Shaping a minibinder for a signal peptidase

A phenylalanine on one helix of the target lay among side chains from both the helix and the sheet of a 69-residue minibinder. The target was signal peptidase I from Lachnotalea glycerini, possibly just one domain of it. All structures and binding verdicts here were predictions, not measurements.

Target sequence: MQDGRFDLDSSSAKDFMSFLFEKKKINKIKIIGKSMEPTIMKGEVVRFENDISNLKVGDIVLFFNKDHLTTHRICEIILNYNTKYYITRGDSENSGVEKIKEEIILGKVLL

Starting binder: NEEEQKEAFLKIYNKIKTAGDENVSIIITPAEDDGDDDTIIYILELNIDGVEYDIELILKDGKYTVKAN

The predicted pose of the binder on its target:
């Protein structure tokens, strides 16, 4: 362990991360997975915007899947009992599929 | 040491709060520890008013540890 780490309680860590995303301070992400290849290659730094008011099928979104930051494409938008869901999938053939709500979407990738 | 790292983190946090949006650029990199699948690492590379900083957030078992430079 390199010198100088400290413990940060979960609430404070979430506040910090929420602050960074909500105040639009984070605007770039480095993609480390292959799930969006060939659209976004591993190692690419991409920009995103935090305005998600006009999400459409085909948009690429950034969201936390539990504690994993995930970048996937919207394949379907479902309205079920007055609740909107987004079906997301990576562009590569064997990528996972998610069903998510707008509230966990952090931003839209700008290509 | 731990107290110095906490002071560095808080200093960076305050700089982010007070800088104009056009003067802050942050790249987030989700990194994994190859030897520990239940550890998640987020690296933040920050440029604030032209000065570079790094923050590393390490999540393990619901607990966060922080390294700031």
């Amino acid at each position: 362990m390199q010198d100088g780490r400290f413990d940060l309680d979960s609430s404070s860590a979430k506040d910090f991360m929420s602050f960074l995303f909500e105040k639009k301070k984070i605007n770039k992400i480095k993609i480390i997975g292959k799930s969006m290849e060939p659209t976004i290659m591993k190692g690419e730094v991409v920009r995103f915007e935090n305005d998600i008011s006009n999400l459409k099928v085909g948009d690429i979104v950034l969201f936390f899947n539990k504690d994993h930051l995930t970048t996937h494409r919207i394949c379907e938008i479902i309205l079920n009992y007055n609740t909107k869901y987004y079906i997301t999938r990576g562009d590569s053939e064997n990528s996972g599929v998610e069903k998510i709500k707008e509230e966990i979407i952090l931003g839209k990738v700008l290509l | 040491n731990e107290e110095e790292q906490k002071e560095a983190f808080l200093k960076i946090y305050n700089k982010i709060k007070t800088a104009g949006d056009e003067n802050v650029s942050i790249i987030i990199t989700p990194a994994e520890d190859d030897g520990d699948d239940d550890t998640i690492i987020y690296i933040l590379e920050l440029n604030i008013d032209g000065v570079e900083y790094d923050i590393e957030l390490i999540l393990k078992d619901g607990k966060y540890t922080v390294k700031a430079n």

That phenylalanine was target F16, with target F6 and L8 in a loop to one side and a strand containing K28 to the other. Each candidate was compared with the parent, the best design up to that point. All mutations were in the binder.

The first candidate, Y13K with K67F, was expected to be a weaker binder. K13 still reached target F16 and F19, though a charged chain probably suited those rings less than tyrosine did. F67 leaned on target R5, which lysine had only grazed.

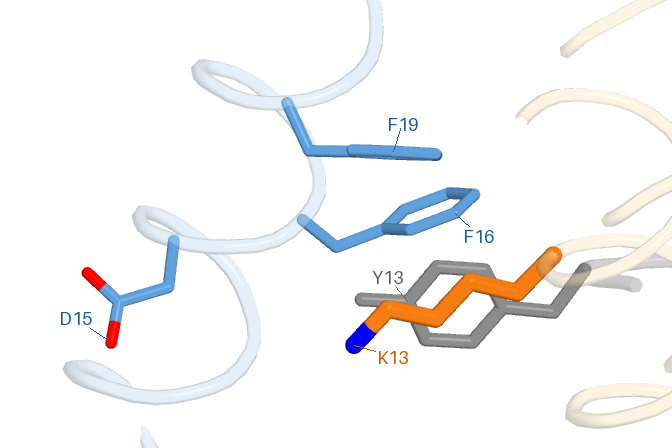
Y13K beside target D15, F16 and F19, with the old side chain gray, the new one orange and target residues blue. In every panel, a dashed line is a polar contact in that particular model; a bond that most other predictions lack is treated as absent in the text.

K17D with I27E was expected to hurt binding. D17 kept the contact with target F19. Isoleucine at 27 had touched target K28 and V45, but glutamate met only K28, suggesting a loss of useful nonpolar packing.

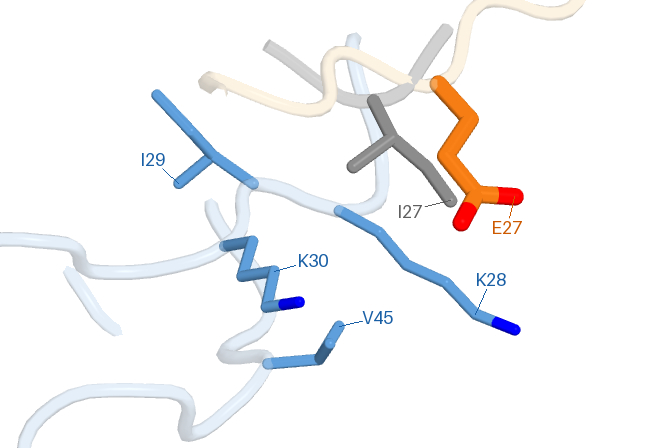
I27E with target K28, I29, K30 and V45.

I58W with V66M left computed binding about level. Tryptophan rested on target R5 as isoleucine had. M66 retained the backbone hydrogen bond to target F6 and the packing on F6 and L8, and also reached F16, which binder L57 no longer touched. The parent stayed.

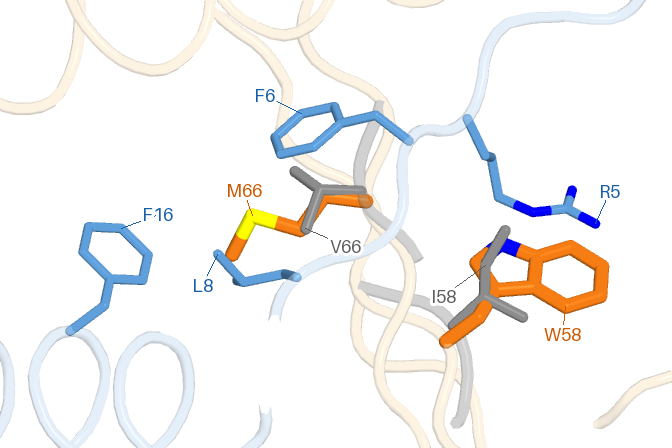
V66M and I58W with target R5, F6, L8 and F16.

With I16L and I28L, computed binding went up, and this candidate became the parent. Helix residue L16 kept target F19 but gave up packing on F16, L20 and K25. On the first strand, L28 traded target L69 for F21 and preserved its backbone bonds to K28 and K30. Moving the side-chain branch may have improved the fit, but neither mutation was tested alone.

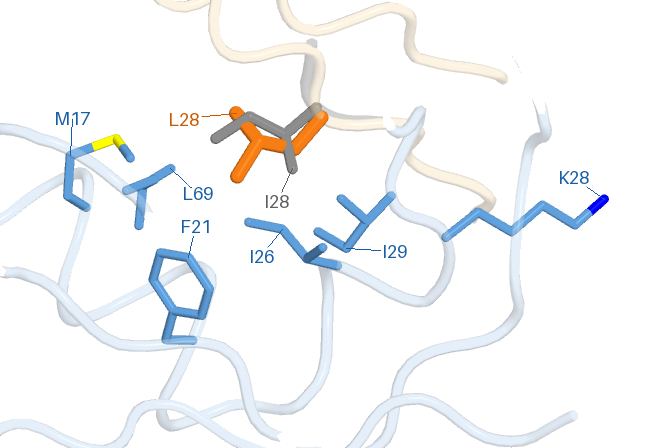
I28L with target M17, F21, I26, K28, I29 and L69.

F9N with L59N was predicted to be very harmful. Binder F9 had nestled against target F6, L8 and F16, and L59 against D67. The new complex could not be modelled with confidence, so blaming the lost nonpolar surface remained an inference.

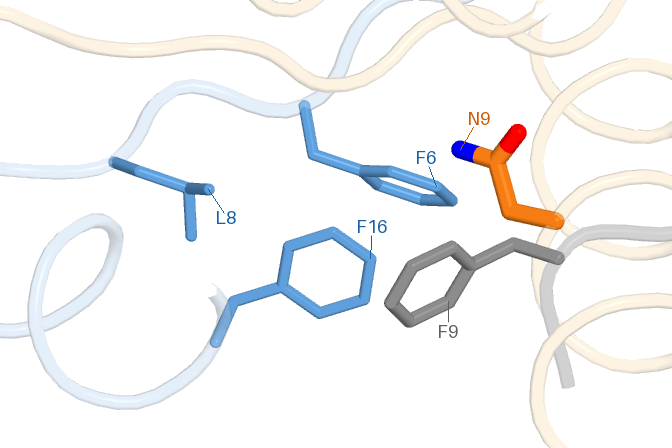
F9N with target F6, L8 and F16.

Computed binding fell sharply with F9V and I40K. Valine, though nonpolar, was apparently too short to hold the ring's contacts, and binder Q5, L16 and I55 also lost packing. Position 40 shifted from target D67 to H68.

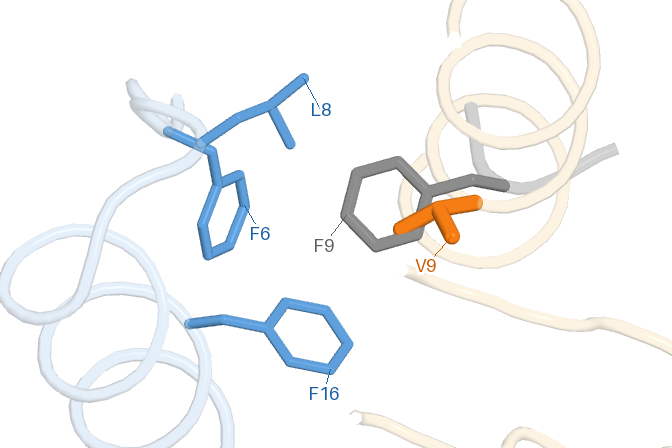
F9V with target F6, L8 and F16.

D21Q with I55F was expected to give a much weaker binder. Loop residue D21 had formed a salt bridge with target K25, whereas glutamine merely rested on K24. F55, despite its size, lost the contact that isoleucine had made with target F16. Either loss could have mattered.

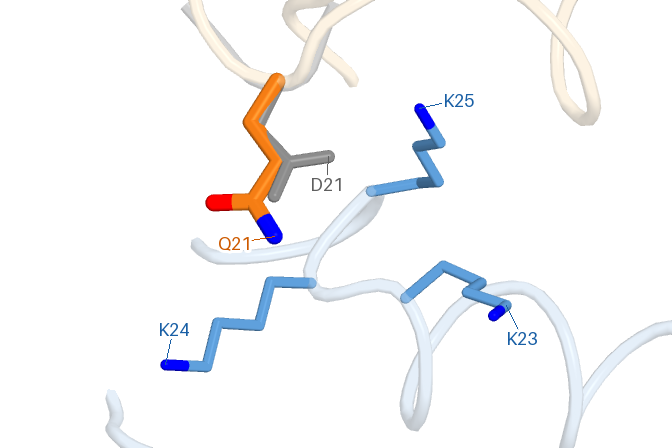
D21Q with target K23, K24 and K25.

Y64S was predicted to be harmless, but no improvement, so it was not kept. Serine gave up the ring's packing on target L8, S10 and A13, yet retained the backbone pairing with L8 and added a side-chain hydrogen bond to that backbone. A ring seemed optional here.

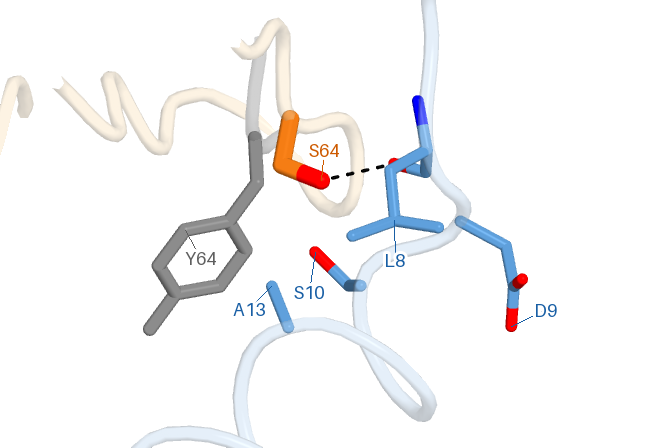
Y64S with target L8, D9, S10 and A13.

I26Y with L57A sent computed binding down. Tyrosine reached target L20, F21 and K24, but the backbone pairing with N27 and K28 disappeared. Alanine lost leucine's hold on target F16 and M17. The new contacts apparently did not repay these losses.

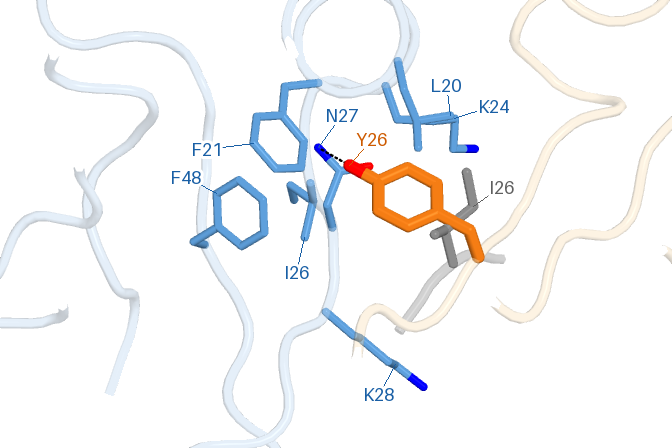
I26Y with target L20, F21, K24, I26, N27, K28 and F48.

F9L alone was expected to hurt greatly. Even leucine found no stable contact where the ring had met target F6, L8 and F16. As with valine, a nonpolar side chain was not enough, suggesting that this cluster needed phenylalanine's reach and flat face.

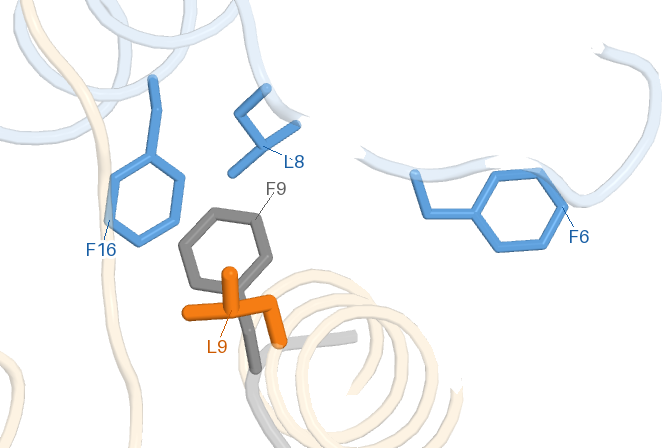
F9L with target F6, L8 and F16.

P30F was predicted to be helpful and was carried forward. Proline, on the first strand, had touched only target L69 in this parent. Phenylalanine added I29, I31 and L62, along with backbone hydrogen bonds to K30 and I32, and binder E32 now bonded to target I32 and S35. Proline lacks a backbone NH, so replacing it plausibly extended the strand pairing while the ring covered a nonpolar patch.

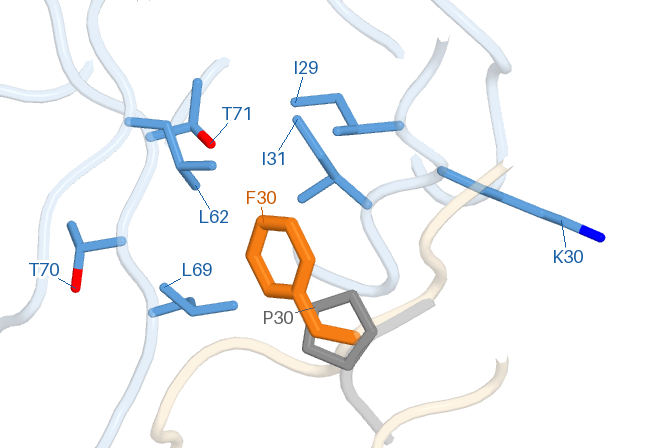
P30F with target I29, K30, I31, L62, L69, T70 and T71.

For I26V with L44H, computed binding dropped steeply. Both positions kept their partners, target I26, N27 and K28 for valine and F16 and L20 for histidine, so their contacts did not explain the fall. Polar histidine may have suited that greasy surface poorly, and binder E32 lost its pairing with target I32.

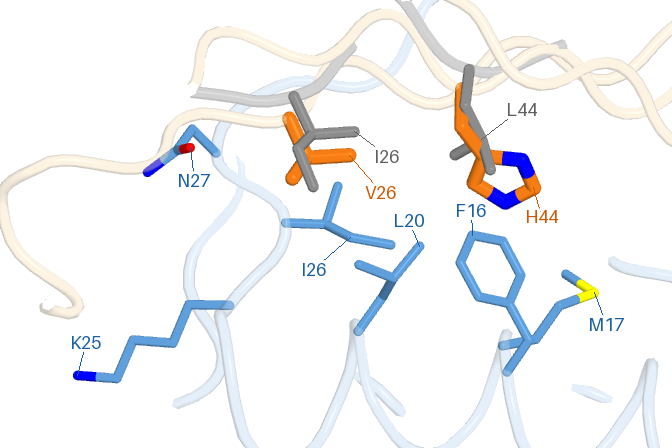
I26V and L44H with target F16, M17, L20, K25, I26 and N27.

D37F with V66E made for a weaker predicted binder. F37 gained packing on target H68, but E66 lost both the L8 contact and the backbone bond to F6. Since methionine had been tolerated at 66, charge seemed a likelier problem than length.

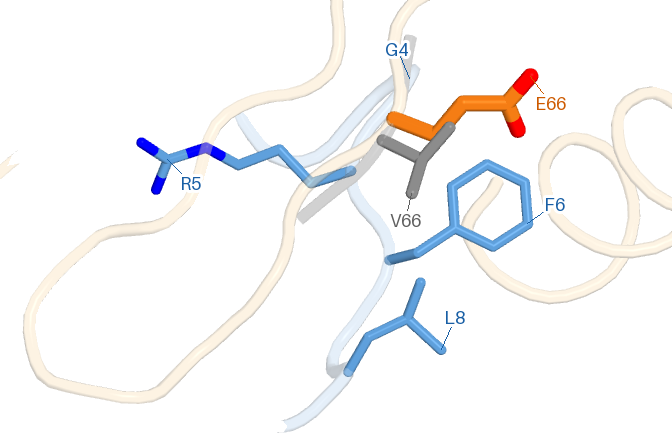
V66E with target G4, R5, F6 and L8.

D21N with Y64W was expected to help, and the pair entered the parent. D21 had by then only brushed target K23. Asparagine, whose amide can donate hydrogen bonds, bonded to K25 and the backbone of K23 and K24. W64 kept tyrosine's contacts with target L8, S10 and A13. The loop bonds offered an explanation, though credit could not be divided.

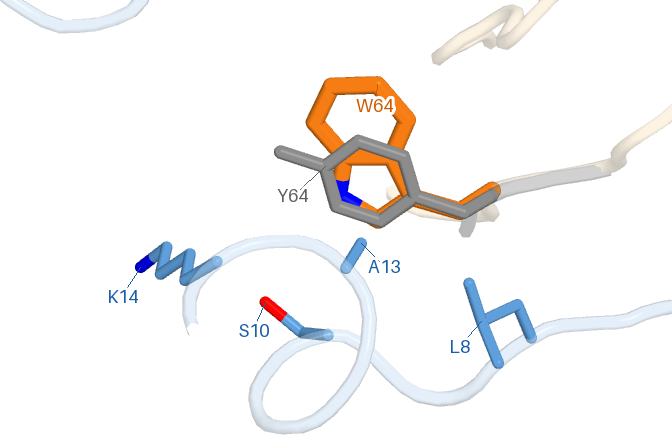
Y64W with target L8, S10, A13 and K14.

N1R with I27T was predicted to be strongly harmful. The binder's first residue had scarcely met the target, and arginine found no lasting partner. T27, like the earlier glutamate, lost target V45, while binder F30 lost its backbone bond to target K30, hinting at a loosened strand.

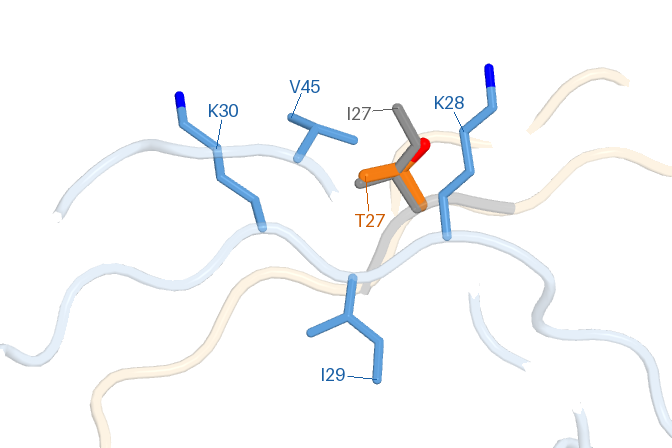
I27T with target K28, I29, K30 and V45.

Computed binding went down with N21W and I26M. Tryptophan lay against target K23 and K25 but lacked asparagine's hydrogen bonds, a plausible cost. M26 kept the strand pairing and exchanged packing on target K25 for L20.

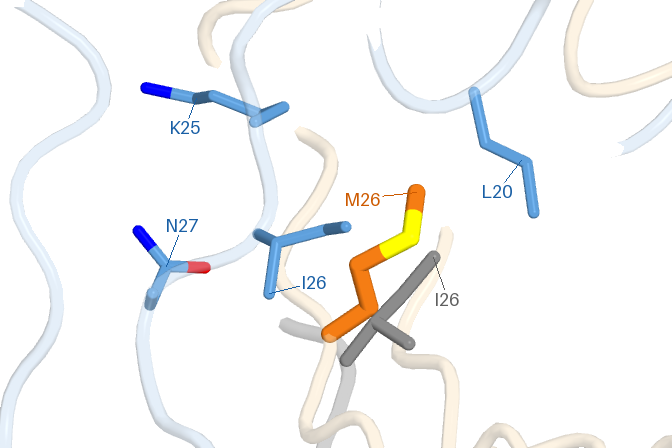
I26M with target L20, K25, I26 and N27.

The best design therefore carried I16L, D21N, I28L, P30F and Y64W. Its interface was modelled with confidence, and it was expected to bind far better than the starting design.

Final binder: NEEEQKEAFLKIYNKLKTAGNENVSIILTFAEDDGDDDTIIYILELNIDGVEYDIELILKDGKWTVKAN

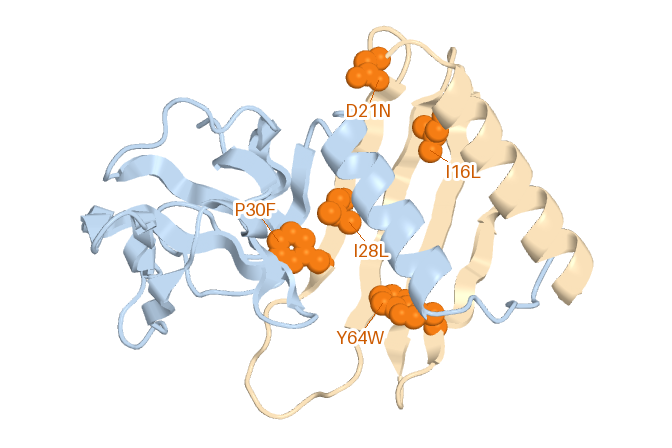
The final complex, with the target pale blue, the binder pale orange and side chains that differ from the start as orange spheres.

The predictions favored a nonpolar center flanked by paired strands. The clearest evidence was for phenylalanine at binder position 9, against target F6, L8 and F16, and at 30, against target I29, I31, L62 and L69. Backbone pairing ran from binder 26 to 32 along target N27 to I32, and from binder 64 and 66 to target L8 and F6.

Paired mutations gave more tentative support to leucine at binder 16 and 28, isoleucine at 27, aliphatic side chains at 44, 55, 57 and 66, and asparagine at 21 facing the target's lysine-rich loop. Position 64 accepted both small and large residues. The changes to avoid were shrinking binder F9, keeping proline at 30, disturbing the strand pairing and, probably, placing polar groups against the target's nonpolar patches.